# Two helices against a barrel wall: a minibinder for an allene oxide cyclase-like domain

## The starting design and how it sits

The target is the allene oxide cyclase barrel-like domain-containing protein from Comamonadaceae; the sequence may be one domain of it. Every structure and every verdict below was computed, and no binding was measured.

Target sequence: MADPLNVQATMVPKEQIKLDFKDGSGHFVLMVRREGTAAGTGLLDGTQIVEFGRHDIIPGVAGDPSGYLVATKGEGNVAYIKWTVRAIFLPGKDGKPELNDNGFWEVVSGTGTFKGLKGAGTLHIKSANPTDRIFILDGQLASQ

Starting design, a minibinder of 72 residues: DENMTLEELVRETLNLAKETMRLGAKKLIFMGDAIWKVYDLADEALDKNDEEIARKALREVRKYLREVKAAQ

Predicted complex (target, then binder):
Amino acid sequence: MADPLNVQATMVPKEQIKLDFKDGSGHFVLMVRREGTAAGTGLLDGTQIVEFGRHDIIPGVAGDPSGYLVATKGEGNVAYIKWTVRAIFLPGKDGKPELNDNGFWEVVSGTGTFKGLKGAGTLHIKSANPTDRIFILDGQLASQ
Amino acid sequence: DENMTLEELVRETLNLAKETMRLGAKKLIFMGDAIWKVYDLADEALDKNDEEIARKALREVRKYLREVKAAQ
Repeated sequence: MADPLNVQATMVPKEQIKLDFKDGSGHFVLMVRREGTAAGTGLLDGTQIVEFGRHDIIPGVAGDPSGYLVATKGEGNVAYIKWTVRAIFLPGKDGKPELNDNGFWEVVSGTGTFKGLKGAGTLHIKSANPTDRIFILDGQLASQ
Repeated sequence: DENMTLEELVRETLNLAKETMRLGAKKLIFMGDAIWKVYDLADEALDKNDEEIARKALREVRKYLREVKAAQ
């Protein structure tokens, strides 16, 4: 049976490689590994989360970040999740664009207690600070 | 929504897109392709400073939200 999932994780970068376009646009592609802990409601509550992300963004204009999340709950229990978002920049107060990162996540596979896990939902990414992100997952999970 | 500014139109559109995705997920209906088109229109509206494109985006997302609400 499907169970509601609503968790968030503050994701702290651990490794990154950044391509900055030198054409004056500010366009960058950030390949990043971030780590955090999921907290909230559902089967992923309390899991250690690793992000493997590709953030392809033209600041103030657009972007389409994507990647994977690896959720681990104790030894041998791993869920692999793919995600994609669209970065939409709203005109902000004081002239600074406001970033809205929203999209979807989907379980690819799992091991241990997550073997046969299925699920999908919405993903919202927001900034906690210049380098850290908050990943907010909302949706449904179903175990077999 | 003749009286809404460009920013108000796009913000409402994005709010309803999020709600459509959340409700769709609860019903196991993935609205990804439809919502991506709505995001494309929102981006274009902001880029061109064009309220008519923003109104189109809002109409589209309202349509998808109604469809998701009516499913089942």

The starting design was modelled with two helices, and the loop between them, against the target's strands. On helix 1, Val10, Arg11 and Leu14 lay over target residues Leu90, Ile88 and Asn100, while Lys18, Met21 and Arg22 continued to target Asn102, Phe104, Thr122 and Asp138. Phe30, in the loop, covered target Ala120. On helix 2, Trp36 and Tyr39 packed around target Arg86, Asp40 formed a salt bridge with that arginine, and Leu46 reached target Leu90.

## The middle of helix 1, the loop and the end of helix 2

The first mutant combined p.Met21Lys on helix 1 with p.Phe30Val in the loop. Met21 had packed on target Phe104 and Thr122, and Phe30 on target Ala120. The thing to know about this pair is that it was predicted to weaken the interaction with the target, so the incumbent stayed. The mutant's pose was too uncertain to read contacts from. A charge beside Phe104 and a smaller side chain over Ala120 are both plausible costs, and the pair cannot separate them.

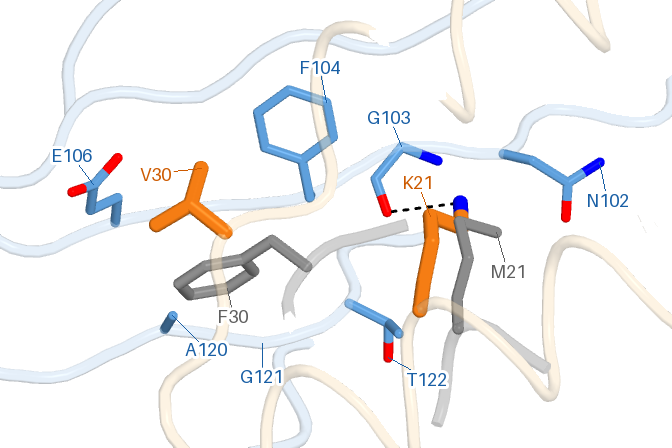
Close-up of p.Met21Lys and p.Phe30Val, with old side chains in gray, new ones in orange and target residues, including Phe104, Ala120 and Thr122, in blue. Each close-up shows one of several predicted models, with close polar atoms joined by dashes; the discussion ignores those that don't recur across predictions.

The next mutant carried p.Thr20Val, also on helix 1, where Thr20 had no lasting contact with the target. It was predicted to bind about as well as the incumbent, which was kept. Val20 made no lasting contact either, which probably explains the indifference.

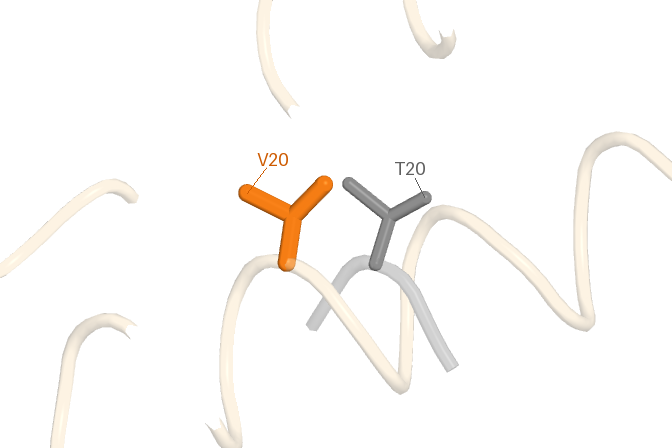
Close-up of p.Thr20Val, with no target residue close enough to be drawn.

On helix 2, p.Leu46Glu replaced a leucine that had packed on target Leu90. Relative to the incumbent, it seemed to disfavor the modelled complex, and it was not carried forward. The new contacts could not be placed reliably, but a carboxylate is probably a poor partner for a greasy leucine.

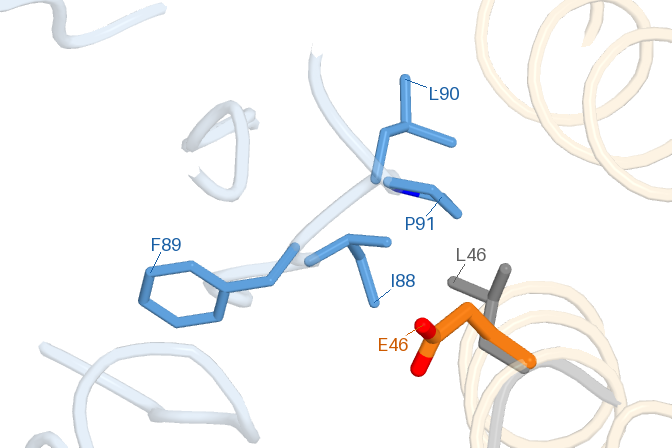
Close-up of p.Leu46Glu, laid onto the earlier design's pose, with target residues Ile88, Phe89, Leu90 and Pro91.

In the loop, p.Met31Asn changed a residue with no steady target contact. The thing to know about it is that it was predicted to leave the interaction alone, and the incumbent remained. Asn31 had no dependable modelled position, though a side chain already away from the target would be expected to matter little.

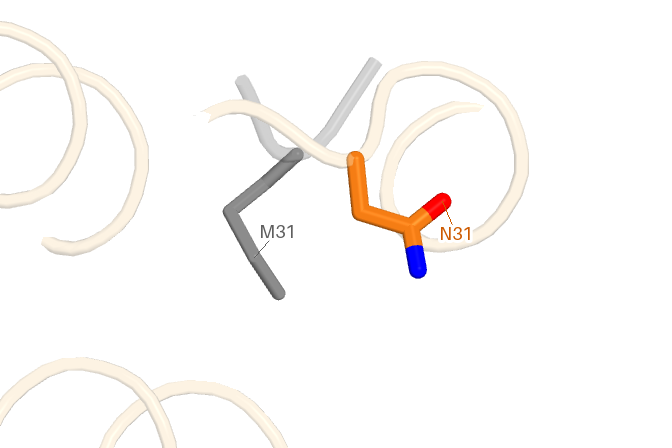
Close-up of p.Met31Asn, laid onto the earlier design's pose, with no target residue near enough to be drawn.

## Position 14, facing Ile88 and Asn100

The p.Leu14Tyr mutation sat on helix 1, where Leu14 had packed on target Ile88 and Asn100. The mutant was predicted to bind more avidly than the incumbent, and replaced it. Tyr14 packed on target Arg86 and Ile88, and its backbone hydrogen-bonded to target Asn102. Elsewhere, binder Arg11 gained a hydrogen bond to the backbone of target Pro91 and Tyr39 one to target Asn102, while Val10 lost its packing on Leu90. The likely benefit is a larger, aromatic surface that suits both a hydrophobic and a cationic neighbor.

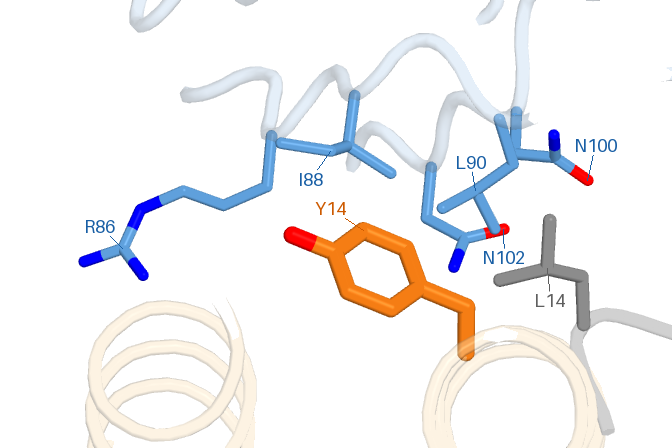
Close-up of p.Leu14Tyr, with target residues Arg86, Ile88, Leu90, Asn100 and Asn102.

## The Arg86 edge, Thr122 and His124

The next mutant joined p.Lys18Tyr on helix 1 with p.Asp43Arg and p.Leu46His on helix 2. Lys18 had packed on target Asn102, Asp43 had paired with target Arg86, and Leu46 had packed on target Ile88 and Leu90. Relative to the incumbent, the trio seemed to leave predicted complex formation unaffected, so the incumbent stayed. Tyr18 now also reached target Thr122 and His124, with hydrogen bonds to both. Arg43 formed a salt bridge with target Asp64 but lay near the like-charged Arg86, and His46 kept Leu46's contacts. The gains and the charge clash may have offset each other.

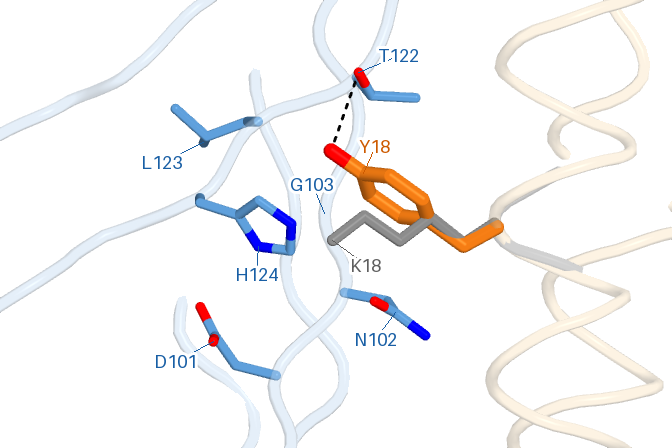
Close-up of p.Lys18Tyr, with target residues including Asn102, Thr122 and His124.

Next came p.Asp43Arg alone, again replacing the partner of target Arg86. The thing to know about it is that by itself it was predicted to weaken the interaction, and it was dropped. No trustworthy pose emerged for Arg43. Exchanging an attraction to Arg86 for a repulsion is the probable cost.

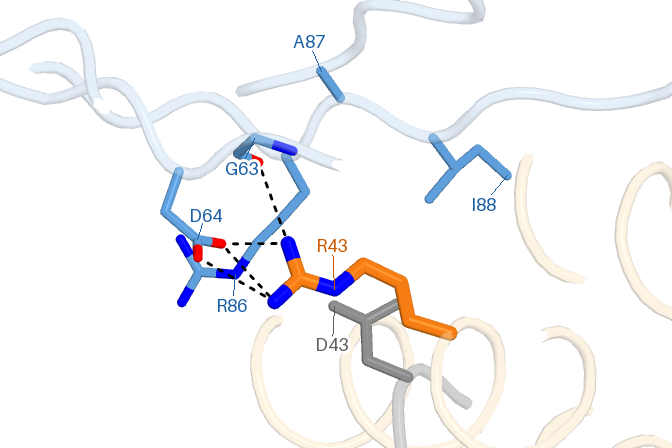
Close-up of p.Asp43Arg, with target residues Gly63, Asp64, Arg86, Ala87 and Ile88.

The p.Met21Glu mutation returned to helix 1, where Met21 packed on target Phe104. This mutant was predicted to bind far less avidly than the incumbent, which was retained. Glu21's placement was unclear; in this context, a negative charge beside an aromatic ring was probably unfavorable.

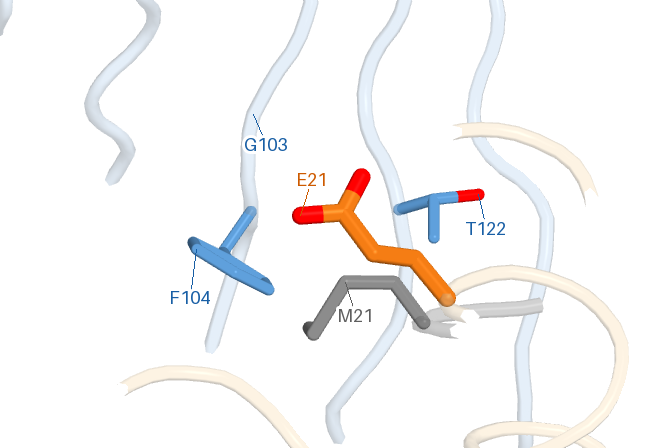
Close-up of p.Met21Glu, with target residues Gly103, Phe104 and Thr122.

Then p.Leu46His was made alone, at the helix 2 position packed on target Ile88 and Leu90. Relative to the incumbent, it seemed to disfavor the predicted complex, and was set aside. His46 could not be located with confidence, but a more polar ring probably gives up some hydrophobic contact.

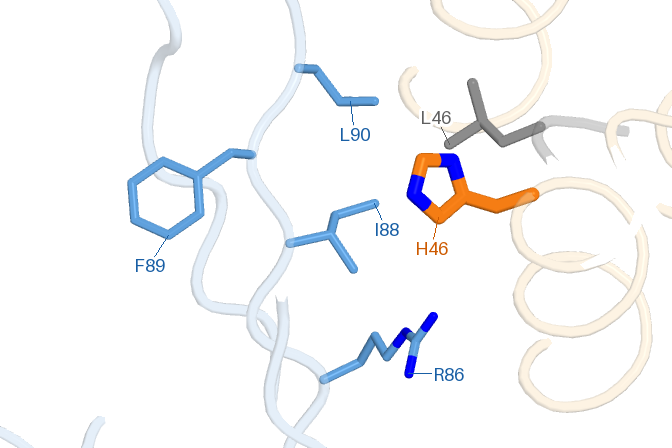
Close-up of p.Leu46His, with target residues Arg86, Ile88, Phe89 and Leu90.

## Arg11, Phe30 and the hydrophobic rim

Another mutant combined p.Arg11Lys, p.Phe30Pro and p.Leu46Ala. Arg11 had packed on target Leu90, paired with target Glu98, and hydrogen-bonded to Asn100 and the backbone of Pro91. Phe30 had covered target Ala120, and Leu46 had packed on target Ile88 and Leu90. The thing to know about this trio is that it was predicted to weaken the interaction greatly, leaving the incumbent in place. None of the three new residues had a reliable pose. Lost side-chain size at all three positions may contribute, but no single mutation can be blamed.

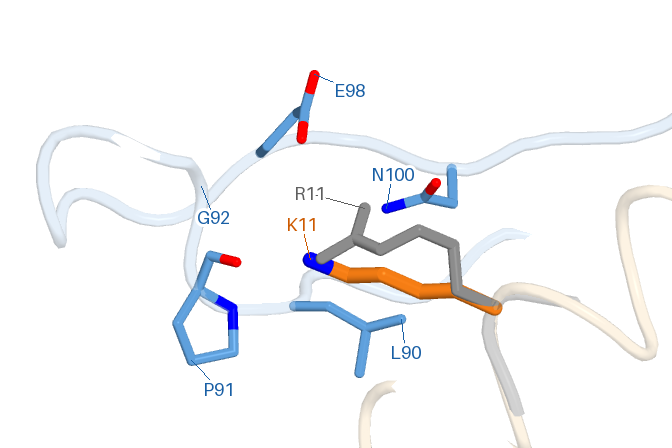
Close-up of p.Arg11Lys, laid onto the earlier design's pose, with target residues including Leu90, Pro91, Glu98 and Asn100.

On helix 1, p.Glu7Ala was paired with p.Met21Glu. Glu7 had only grazed target Leu90 and Pro91, whereas Met21 packed on Phe104. The double mutant was predicted to bind far less avidly than the incumbent, which stayed. Its contacts were unresolved. The outcome matched that of Glu21 alone, so the charge near Phe104 is a reasonable suspect.

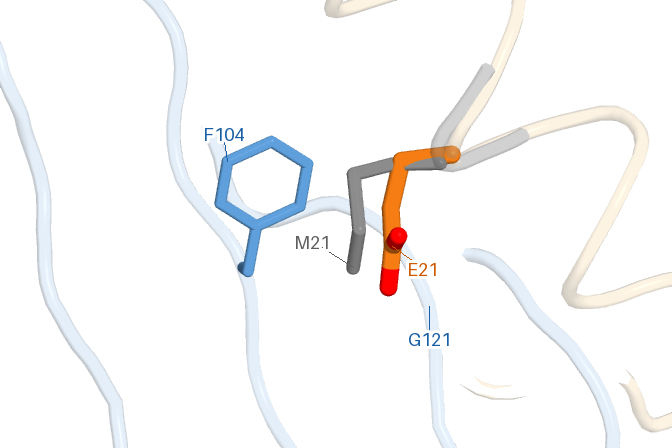
Close-up of p.Met21Glu, with target residues Phe104 and Gly121.

## Tyr18, the loop and Arg43 together

The next mutant held p.Lys18Tyr, p.Leu28Gly and p.Asp43Arg. Lys18 had packed on target Asn102, loop residue Leu28 had brushed target Gln140 and Ala142, and Asp43 had paired with Arg86. Relative to the incumbent, the trio seemed to favor complex formation in the model, and all three mutations were carried forward. The whole pose shifted. Tyr18 packed on target Asn102, Thr122 and His124, Gly28 still grazed Gln140, and Arg43 paired with target Asp64 despite lying near Arg86. Tyr14 gained hydrogen bonds to the backbones of target Arg86 and Asn100, while Tyr39 lost its bond to Asn102. The pairing with Asp64 may help, but the credit cannot be divided.

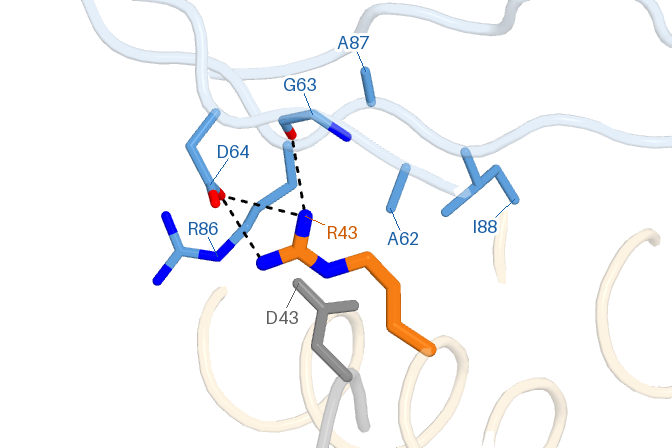
Close-up of p.Asp43Arg, with target residues including Gly63, Asp64, Arg86 and Ile88.

## Phe104 and the top of helix 1

In p.Met21Ile, one hydrophobic residue replaced another over target Phe104 and Thr122. The thing to know about it is that it was predicted to weaken the interaction, so Met21 stayed in the incumbent. Ile21 kept both contacts, and Tyr18 gained a hydrogen bond to target Asp138. However, Tyr14 lost hydrogen bonds to the backbones of Asn100 and Asn102. These mixed changes do not clearly explain the result.

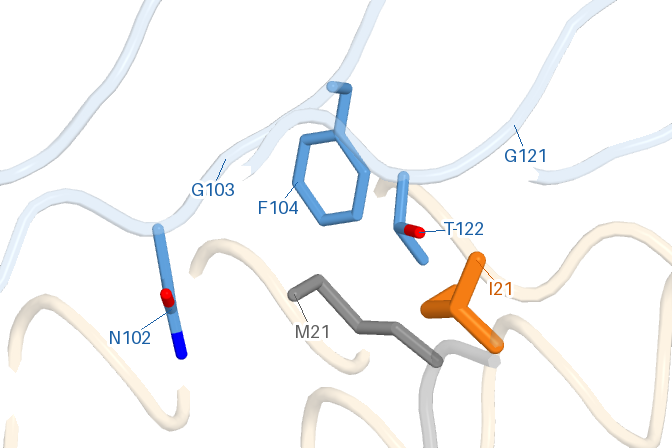
Close-up of p.Met21Ile, with target residues including Asn102, Phe104 and Thr122.

A double mutant brought p.Val10Gln on helix 1 and p.Ile35Leu on helix 2. Val10 had lightly touched target Ile88 and Leu90, and Ile35 had packed on target Phe104. It was predicted to bind far less avidly than the incumbent, which was kept. Neither new side chain settled into a dependable pose. Polar Gln10 near hydrophobic residues is a plausible cost, though the pair leaves this open.

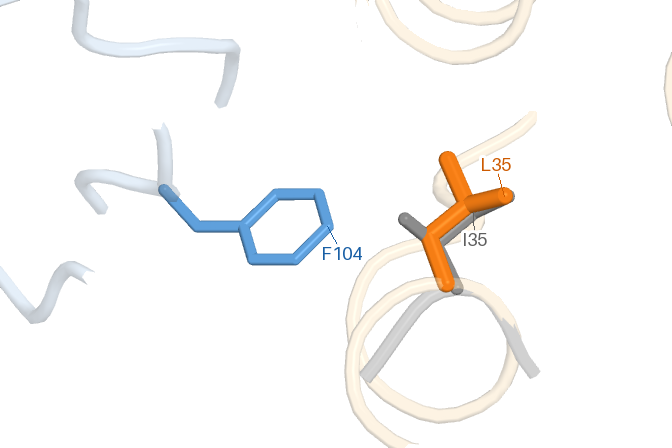
Close-up of p.Ile35Leu, laid onto the earlier design's pose, with target residue Phe104.

Next, p.Glu7Ala was made alone, where Glu7 packed on target Pro91. Relative to the incumbent, it seemed to favor the predicted complex strongly, and Ala7 was carried forward. Ala7 still packed on Pro91, Val10 regained Leu90, and Arg22 and Ala25 packed on target Asp138, although Tyr14 lost contacts with Asn100 and Asn102. Removing a charge from beside a nonpolar proline is the likely benefit.

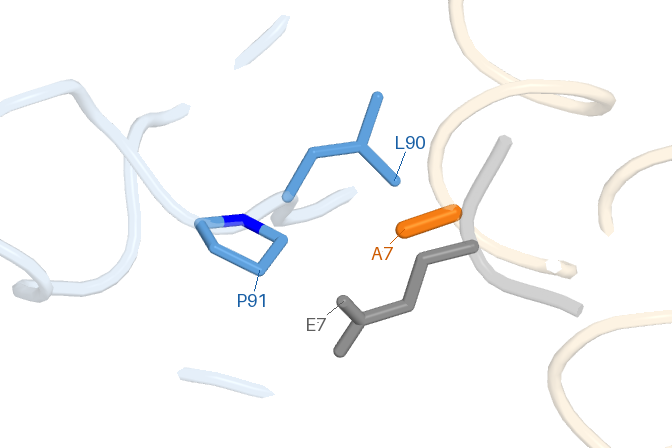
Close-up of p.Glu7Ala, with target residues Leu90 and Pro91.

## Charges and rings around Arg86

The next mutant reversed two charges, with p.Arg11Glu on helix 1 and p.Asp40Lys on helix 2. Arg11 had packed on target Leu90 and hydrogen-bonded to the backbone of Pro91, and Asp40 had paired with target Arg86. The thing to know about this pair is that it was predicted to weaken the interaction severely, and neither mutation was kept. The modelled contacts were not reliable. Lys40 would probably repel Arg86, but the share owed to Glu11 is unknown.

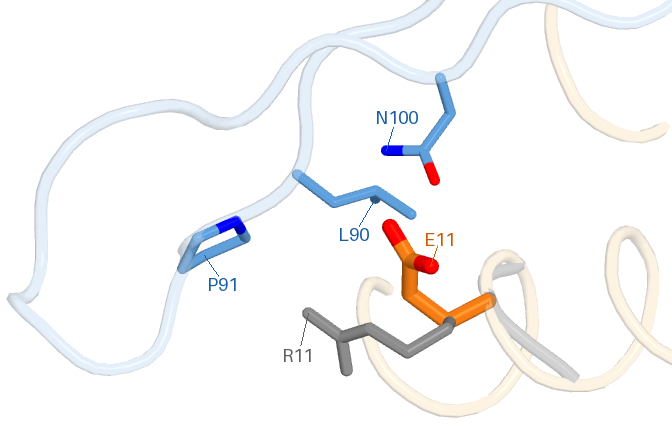
Close-up of p.Arg11Glu, laid onto the earlier design's pose, with target residues Leu90, Pro91 and Asn100.

Another double mutant paired p.Met21Glu with p.Leu46His. Met21 had packed on target Phe104 and Thr122, and Leu46 on target Ile88 and Leu90. It was predicted to bind more avidly than the incumbent, and both mutations were carried forward. Glu21 kept Met21's contacts, while His46 kept only Ile88. Tyr14 packed on target Arg86 and Asn100 again, and Tyr39 reached Phe104. Those tyrosine contacts may help, but they do not show why this pair fared better than either change had alone in an earlier incumbent.

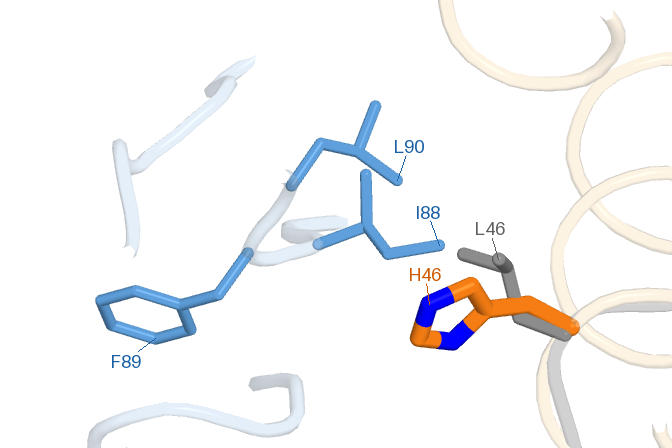
Close-up of p.Leu46His, with target residues Ile88, Phe89 and Leu90.

A triple mutant carried p.Arg22Lys, p.Ile35Ala and p.Tyr39Arg. Arg22 had packed on target Asp138 and Ile35 on target Phe104; Tyr39 had packed on target Arg86, Asn102 and Phe104 and hydrogen-bonded to Asn102. Relative to the incumbent, the trio seemed to disfavor the predicted complex strongly, and the incumbent stood. Lys22 only skimmed Thr122 and Asp138, Ala35 still met Phe104, and Arg39 kept Arg86 and Asn102 but lost Phe104 and the hydrogen bond. Losing an aromatic ring and placing a positive charge by Arg86 probably hurt, though the three effects are not separable.

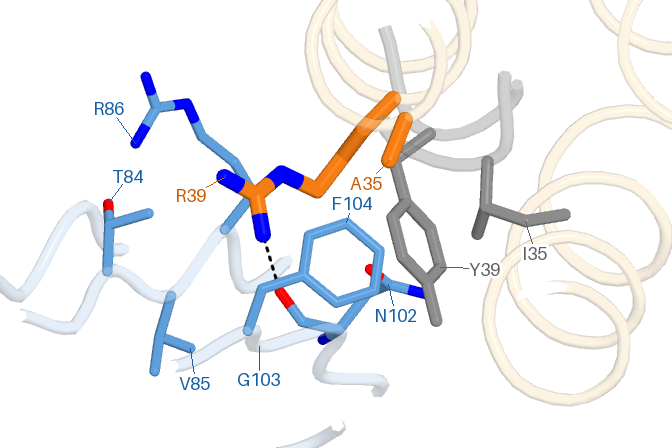
Close-up of p.Tyr39Arg and p.Ile35Ala, with target residues including Arg86, Asn102 and Phe104.

## The assembled interface

The overall best was the mutant that added Glu21 and His46. It also carried Ala7, Tyr14, Tyr18, Gly28 and Arg43, and was predicted to be far better than the starting design, with a confidently modelled interface.

Final design: DENMTLAELVRETYNLAYETERLGAKKGIFMGDAIWKVYDLAREAHDKNDEEIARKALREVRKYLREVKAAQ

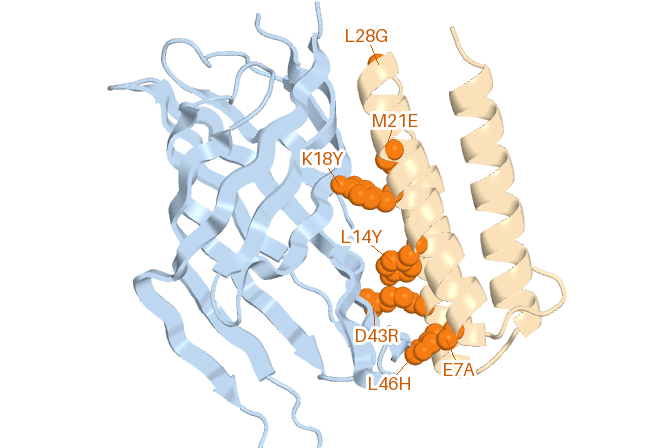
The whole final complex, with the target in pale blue, the binder in pale orange and the side chains that differ from the start as orange spheres.

## What this target wants from a binder

The predictions favor a small, uncharged residue at position 7, beside target Pro91, and a tyrosine at 14, along Arg86, Ile88 and Asn102. Each was supported by a mutation made alone. Tyrosine at 18, reaching Thr122 and His124, appeared only in combinations that held level or improved.

Around target Arg86, they favor keeping Asp40 and the aromatic Trp36 and Tyr39. Arg43 can pair with target Asp64, but it looked worse alone and better only alongside Tyr18 and Gly28. Arg11, Phe30, Ile35 and Val10 are also best left in place, with the caution that they were changed only in combinations.

Positions 21 and 46 depend on context. Glu21 was unfavorable in the earlier incumbent and His46 was unfavorable there alone, yet together they helped later. Lysine at 21, alanine at 46 and glutamate at 46 all appeared in weaker designs, the first two only in combinations. Above all, the predictions advise against putting positive charge near Arg86 without a compensating partner, and against assuming that a mutation will behave the same way once its neighbors have changed.